# Nanobody design against an anti-sigma factor antagonist

The target is the anti-sigma factor antagonist from Eubacteriales Family XIII. Incertae Sedis.

Target sequence: MSLKIQSKFNEELEKWDFVAAGEVDISTAPQLRELLNGAYQEKKADILIHMDDLTYIDSTGLGVIIGAFGRMQENKNKITLINPKENIKKLLSITSLDRILCSEI

Starting nanobody, numbered sequentially along the chain: QVQLVESGGGLVQPGGSLRLSCVDSRSISDYFLSNWYRQAPGKERELVAALYENGFTFYADSVKGRFTISRDNAKNTVYLQMRDLKPEDTAVYYCNLLITRGIEEGPWGQGTQVTVSS

Modelled complex:
């Protein structure tokens, strides 16, 4: 399984833009964890995760996102999941994360 | 076969307290998510509280500070402690428990009615 992540601080929005492509599972989730934590430590801001090209995520990957969001709560910062594919939208609904992390359906 | 049983509802005056319980007969202790939803007549089911496997909790703004979700793994029971109840909390409350392995949509139980009369 492979995962490619691009991250950039968006100066206009004052938010982190993450673009995740491929698959998040037990073998790739550490990469996502490190990049999310590193970005937030560099600059405390909201994080946008663009999921247009993300084809798979499991409970390990969802746990990484939940953990990052939990640590961001003290600064009232949020993680927003953008454009998840239909299979991932269903997982977000089943796990109630669509009510917490999604601004789009 | 999944058997979730909600209990602890009832009729209470405004300002009162109730503790809801949700018992899972599956004897499984590896839950990714434990949550409570509620549905008032004529309204959509709304998320009230969630407890994730890593300890992260979420509460709807309308109940934050008044409700507490918790889990007792030894009893396979999830609780919703409700304090300072208001008429707008009147609803049927449902629990939903997802195991870590094989995250799939699970059945909804019959729920437990909470009525707060003014």
């Amino acid at each position: 399984m492979s995962l490619k992540i691009q991250s950039k601080f968006n100066e206009e929005l004052e938010k982190w833009d993450f673009v995740a492509a491929g698959e998040v599972d037990i073998s790739t989730a550490p990469q996502l964890r490190e990049l999310l934590n590193g970005a937030y430590q560099e600059k405390k801001a909201d994080i946008l995760i663009h999921m247009d090209d993300l084809t798979y995520i499991d409970s390990t990957g969802l746990g990484v996102i939940i953990g990052a969001f939990g640590r961001m709560q003290e600064n009232k910062n949020k993680i927003t999941l953008i454009n998840p594919k239909e299979n991932i939208k269903k997982l977000l609904s089943i796990t109630s994360l669509d009510r917490i992390l999604c601004s789009e359906i | 076969q999944v058997q979730l049983v909600e209990s602890g509802g009832g009729l209470v005056q405004p300002g009162g307290s109730l503790r809801l319980s949700c018992v899972d007969s599956r004897s499984i202790s590896d839950y990714f998510l434990s949550n409570w939803y509620r549905q008032a007549p004529g309204k959509e089911r709304e998320l009230v509280a969630a407890l994730y496997e890593n300890g992260f909790t979420f509460y709807a703004d309308s109940v934050k500070g008044r409700f507490t979700i918790s889990r007792d793994n030894a009893k396979n029971t999830v609780y919703l402690q409700m304090r300072d109840l208001k008429p707008e909390d009147t609803a049927v409350y449902y629990c939903n428990l997802l195991i870590t392995r094989g995250i799939e949509e699970g059945p909804w139980g019959q729920g437990t009615q909470v009525t707060v009369s003014s």

All structures and binding effects here come from computation, not experiment.

## The loops facing target Leu91 to Ile100

The first mutant combines Leu33Val in CDR1 with Ile103Leu in CDR3, and predicted affinity rises. Val33 keeps the contact with target Thr95, while Leu103 stays against target Ser59 and Leu91 but leaves Thr95. Both remain aliphatic, so a better shape fit is plausible, though neither can be credited separately. This mutant becomes the parent.

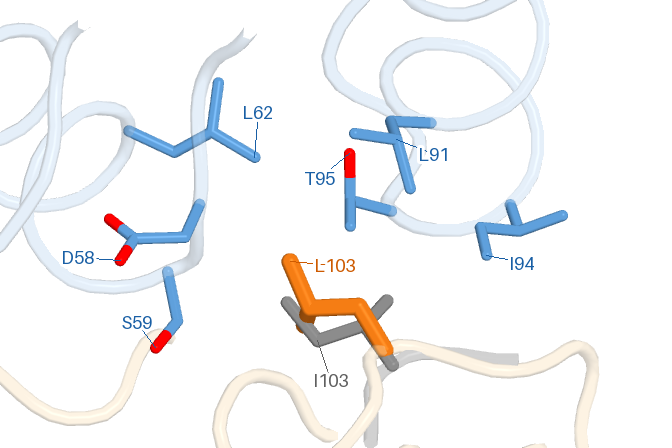
Ile103Leu near target Ser59, Leu91 and Thr95, with the old side chain gray, the new one orange and target residues blue. Dashes in these pictures mark polar contacts in a single prediction; the text goes by what most predictions agree on, which may be fewer bonds.

With Tyr52His in CDR2 and Thr100Lys in CDR3, the modelled interaction gets weaker. Tyr52 lies against target Ile66, Leu97 and Ile100 and hydrogen-bonds to the Thr95 backbone; the smaller, more polar histidine keeps only Ile100. Binder residue 100 merely grazes target Ser59 either way, making histidine the likelier cause.

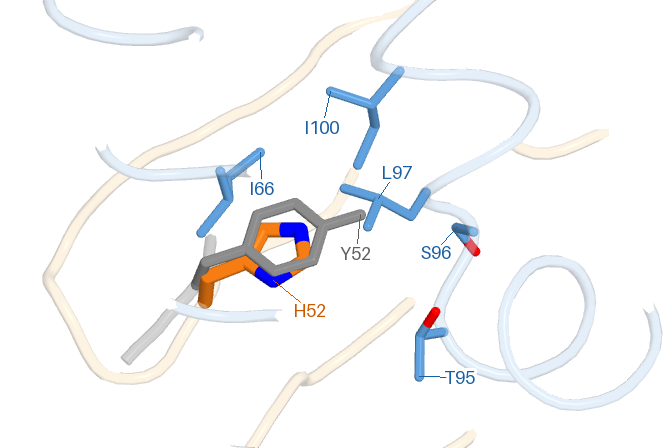
Tyr52His beside target Ile66, Leu97 and Ile100.

Tyr52Phe alone leaves predicted affinity about level, and the parent stays. The hydrogen bond disappears, but the ring retains all three hydrophobic partners, and binder Leu47 gains contact with target Ile100. The ring appears to matter more than its hydroxyl.

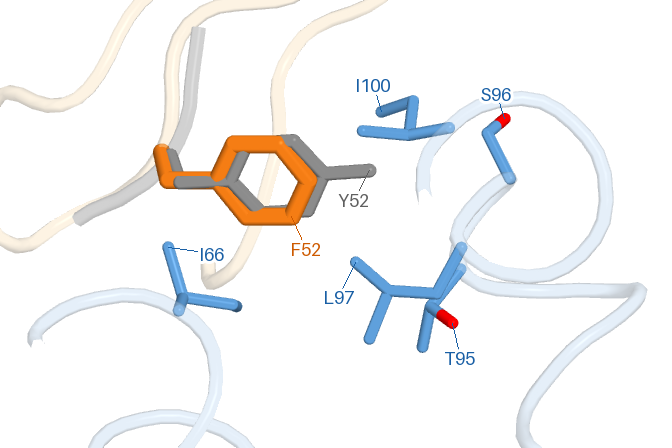
Tyr52Phe among target Ile66, Thr95, Leu97 and Ile100.

Glu104Ile, in CDR3, makes little difference to the score and is not kept. The glutamate only brushes target Ile94, and isoleucine finds no steady partner, so its hydrophobic surface probably goes unused.

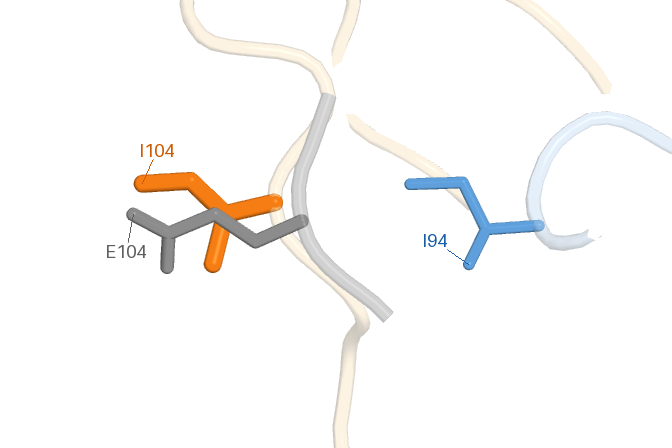
Glu104Ile near target Ile94.

## CDR2 and target Ile66 to Gln73

Pairing Tyr52Phe with Phe56Val strengthens the modelled interaction. Phe52 keeps its hydrophobic partners, and Val56 covers target Ile66, Phe69 and Gly70 as the larger ring did. The backbone of binder Thr57 gains a hydrogen bond to target Gln73, and binder Leu47 again reaches Ile100. Since Tyr52Phe alone was neutral, Val56 seems to help in this setting, perhaps by letting the loop approach the helix. Both replacements enter the parent.

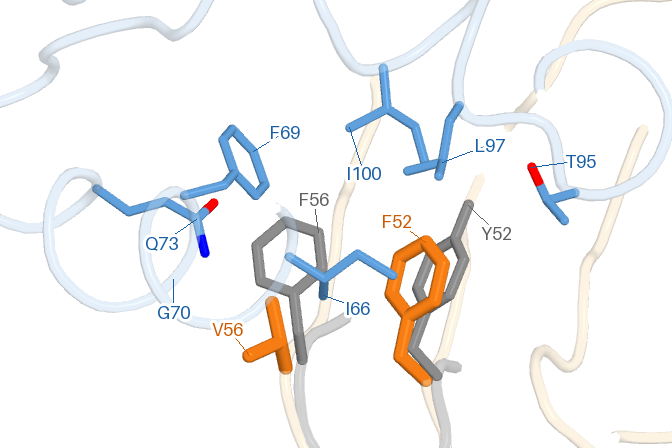
Tyr52Phe and Phe56Val against target Ile66, Phe69, Gly70 and Gln73.

## Around target Ile94 and Thr95

Val33His with Leu98Phe in CDR3 is inferior by the score. His33 adds a hydrogen bond to the target Thr95 backbone, and Phe98 meets target Ile94 and Thr95 as leucine did. However, binder Phe32 loses Thr95, and binder Asn35 trades its bond to target Ser96 for the Thr95 backbone. The two rings may crowd their neighbours.

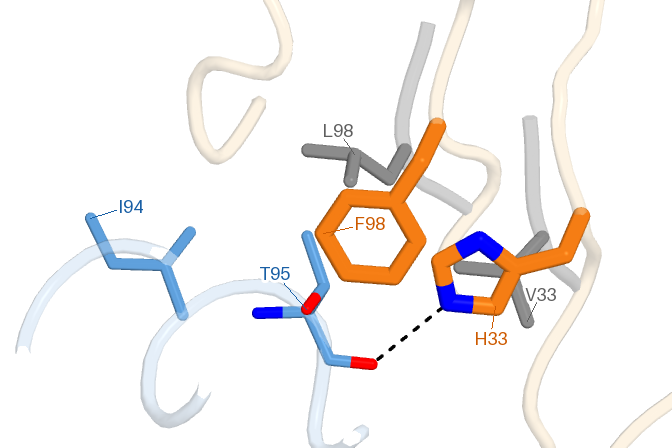
Leu98Phe and Val33His beside target Ile94 and Thr95.

Predicted affinity falls sharply with Val33Gly and Glu105Arg. In the parent, Val33 touches target Thr95 and Glu105, in CDR3, touches target Ile94. The mutant cannot be placed reliably on the target, so contacts cannot show whether the lost side chain or the reversed charge is responsible.

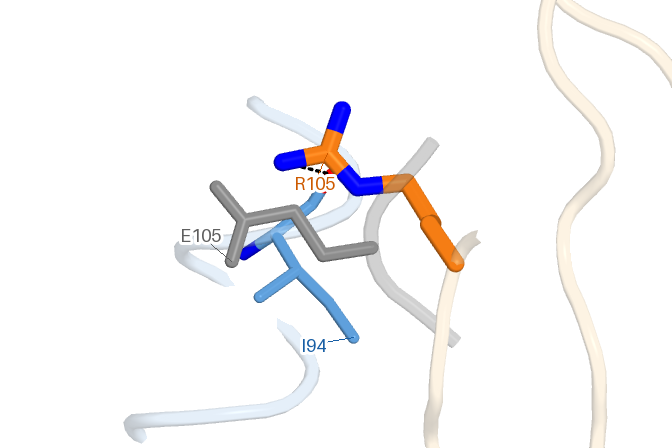
Glu105Arg near target Ile94.

The mutant carrying Leu98Phe and Leu103Gly is far inferior by the score. Phe98 retains target Ile94 and Thr95, but Gly103 gives up target Ser59 and Leu91 and only skims Ile94. Glycine removes hydrophobic surface and may loosen CDR3, although the ring could share the blame.

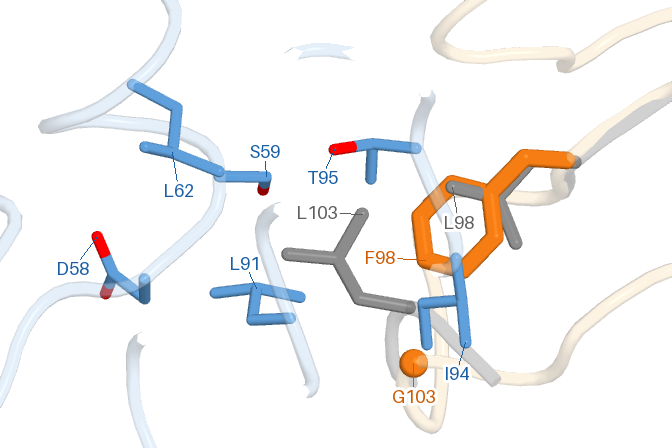
Leu98Phe and Leu103Gly near target Ser59, Leu91, Ile94 and Thr95.

Val33Ile together with Phe58Trp in CDR2 lowers predicted affinity. Ile33 still meets target Thr95, and Trp58 adds target Phe69 to the existing Ile100 contact. Meanwhile binder Phe32 loses Thr95 and binder Leu47 loses target Arg99, suggesting that the added bulk displaces neighbouring side chains.

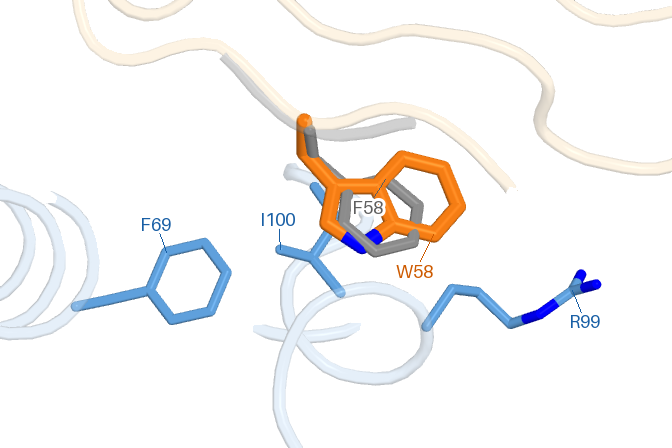
Phe58Trp beside target Phe69, Arg99 and Ile100.

The modelled interaction also weakens with Asn96Thr and Leu98Phe, both in CDR3. Thr96 loses the asparagine's faint contact with target Ile94, and Phe98 keeps Ile94 but not Thr95. Binder Leu103 picks up Thr95, while binder Phe32 loses target Ile66. Phe98 is a recurring suspect, but these pairs do not isolate it.

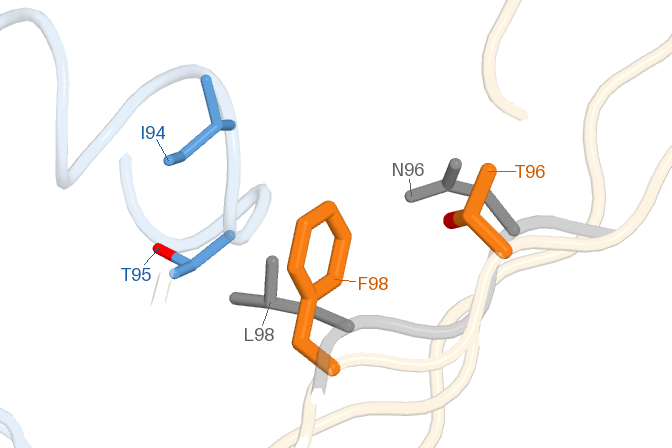
Leu98Phe and Asn96Thr near target Ile94 and Thr95.

## CDR1 and the target Ser59 to Ile66 helix

Phe32Ser causes a large fall in predicted affinity. The parent's ring spans target Ser59, Leu62, Ile66 and Thr95, bridging two helices, and with serine no dependable binding arrangement emerges. A small polar side chain presumably cannot fill this largely hydrophobic site, which marks Phe32 as a likely anchor.

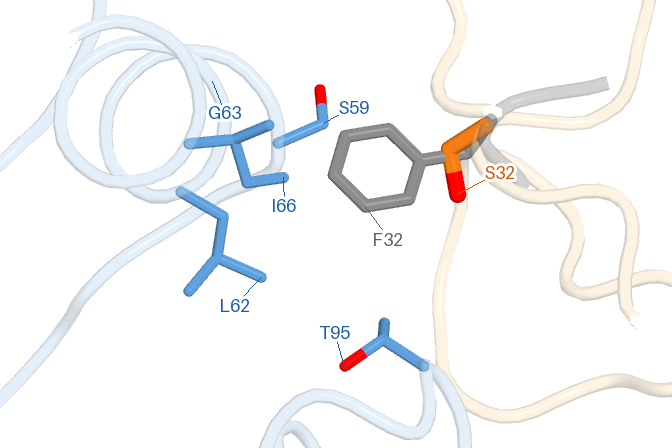
Phe32Ser, laid onto the parent's pose, among target Ser59, Leu62, Ile66 and Thr95.

## CDR3 beside target Ile94

With Leu98Tyr and Glu105Gln, the modelled interaction gets much weaker. Tyr98 keeps target Ile94 and Thr95 and hydrogen-bonds to the Ile94 backbone, while Gln105 has only a marginal Ile94 contact. Binder Phe32 exchanges target Ile66 and Thr95 for Leu97, and binder Asn35 again shifts from Ser96 to the Thr95 backbone. The new bonds apparently do not repay the disturbance to the anchor.

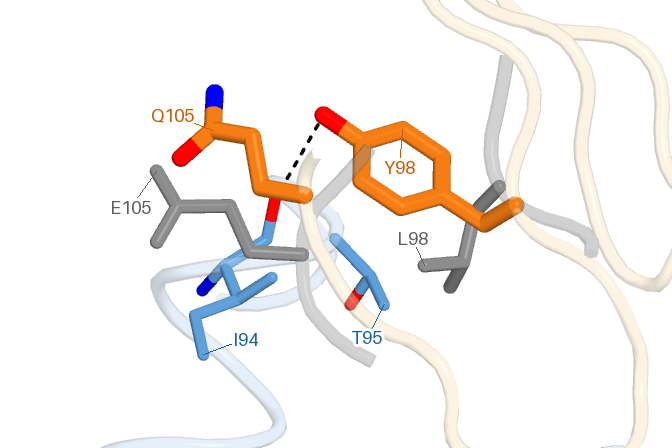
Leu98Tyr and Glu105Gln beside target Ile94 and Thr95.

Leu98Val raises predicted affinity and is carried into the parent. Valine holds target Ile94 but no longer reaches Thr95, so the contacts alone do not explain the gain. A compact side chain may simply fit this spot with less strain.

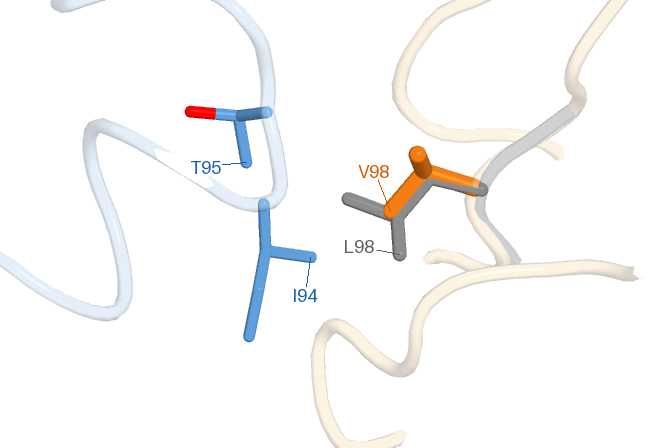
Leu98Val beside target Ile94 and Thr95.

## CDR2 beside target Phe69 and Ile100

Val56Phe with Phe58Tyr scores about the same as the parent and is set aside. Residue 56 still covers target Ile66, Phe69 and Gly70, and residue 58 still meets target Ile100. Binder Thr57 loses its bond to target Gln73 at no evident cost, which tempers the earlier case for valine.

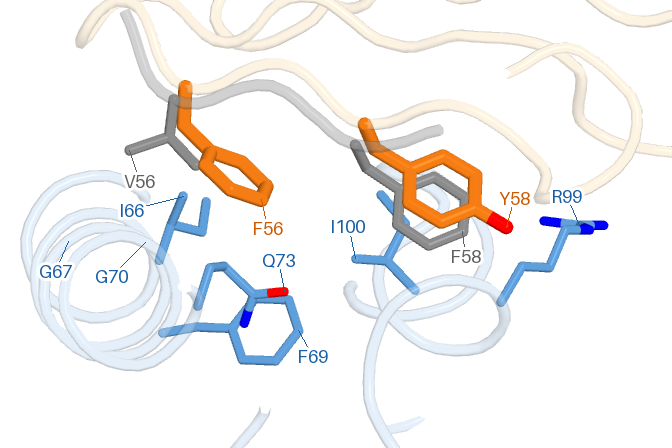
Val56Phe and Phe58Tyr along target Ile66, Phe69, Gly70 and Ile100.

On its own, Phe58Tyr also leaves predicted affinity essentially unchanged, so Phe58 stays. Either ring rests against target Ile100, and the hydroxyl finds no partner. It is therefore unlikely to have masked a large penalty from Phe56 in the previous mutant.

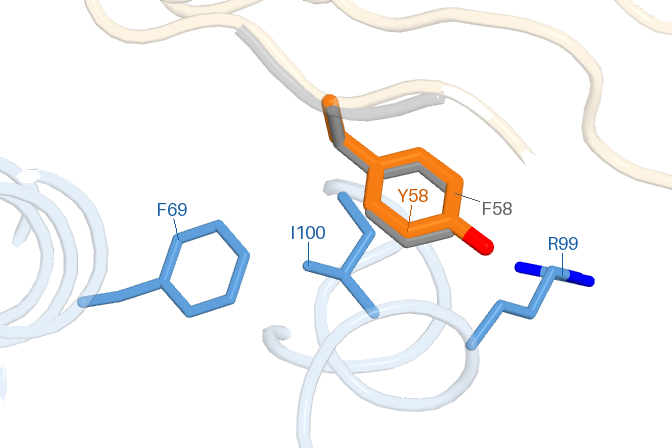
Phe58Tyr near target Phe69, Arg99 and Ile100.

## CDR3 and target Ser59 to Thr95

Combining Phe58Ile with Leu103Gly makes the modelled interaction far weaker. Ile58 preserves the contact with target Ile100, whereas Gly103 again abandons target Ser59 and Leu91 for a slight touch on Ile94. Two large losses now share Gly103, implicating it without proving Ile58 harmless.

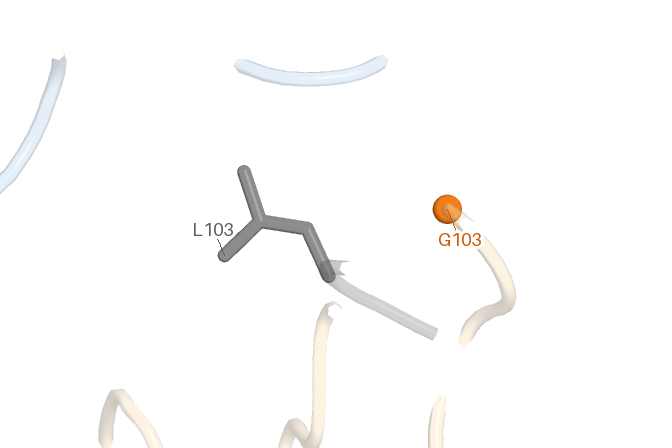
Leu103Gly, with the parent laid onto the new pose and no target residue close enough to draw.

Predicted affinity drops steeply for Leu103Ile plus Glu104Trp. The nanobody shifts on the target, the contacts of residue 103 with target Ser59 and Leu91 vanish, and Trp104 has no stable partner. Isoleucine reached this site in the starting design, so the bulky tryptophan, or the combination, may be at fault.

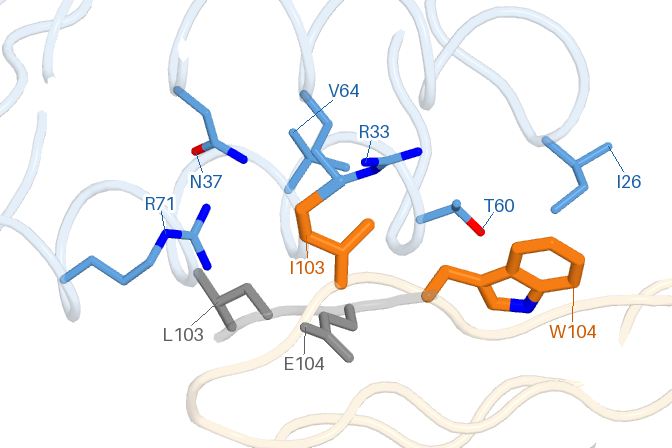
Leu103Ile and Glu104Trp, with the parent laid onto the new pose, near target Ile26, Arg33, Thr60 and Val64.

Val98Phe is far inferior by the score. The ring touches target Thr95 as well as Ile94, and binder Phe32 gains target Leu97, so lost contacts are not the explanation. This single replacement shows that phenylalanine is disfavored here, probably through crowding, in line with every earlier mutant bearing a ring at 98.

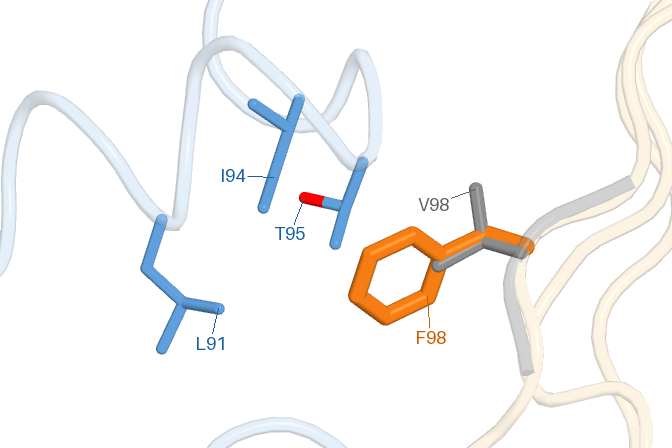
Val98Phe near target Leu91, Ile94 and Thr95.

## What the target wants from a binder

The best design carries Leu33Val, Tyr52Phe, Phe56Val, Leu98Val and Ile103Leu. Its predicted affinity is far above that of the start, and its interface is modelled with confidence.

Final nanobody: QVQLVESGGGLVQPGGSLRLSCVDSRSISDYFVSNWYRQAPGKERELVAALFENGVTFYADSVKGRFTISRDNAKNTVYLQMRDLKPEDTAVYYCNLVITRGLEEGPWGQGTQVTVSS

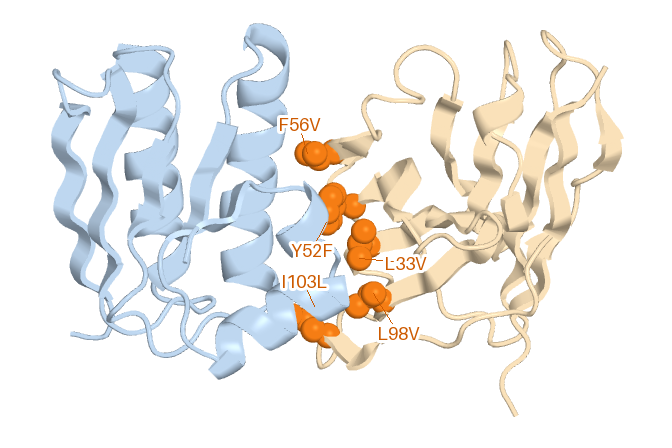
The final complex, with the target pale blue, the binder pale orange and the side chains that differ from the start as orange spheres.

The predictions favor a hydrophobic interface built on two binder rings: Phe32 across target Ser59, Leu62, Ile66 and Thr95, and phenylalanine or tyrosine at 52 against target Ile66, Leu97 and Ile100. Binder position 58 accepts either ring beside target Ile100, and position 56 accepts valine or phenylalanine over target Ile66, Phe69 and Gly70.

Around target Ile94 and Thr95, they favor compact aliphatic side chains, with valine at binder 98 and, less certainly, at 33. Binder Leu103 supplies the reach to target Ser59 and Leu91. The best model also retains hydrogen bonds from binder Asn35 and Tyr37 to target Ser96, and contacts from binder Leu47 to target Arg99 and Ile100, though none of these binder residues was varied. Binder Glu105, beside target Ile94, was replaced only in mutants that scored far lower.

The predictions argue most clearly against serine at binder 32 and a ring at 98. Paired replacements also caution against glycine at 33 or 103, histidine at 33 or 52, and tryptophan at 58 or 104. Added contacts or hydrogen bonds bring no predicted benefit in the mutants where Phe32 loses its usual partners.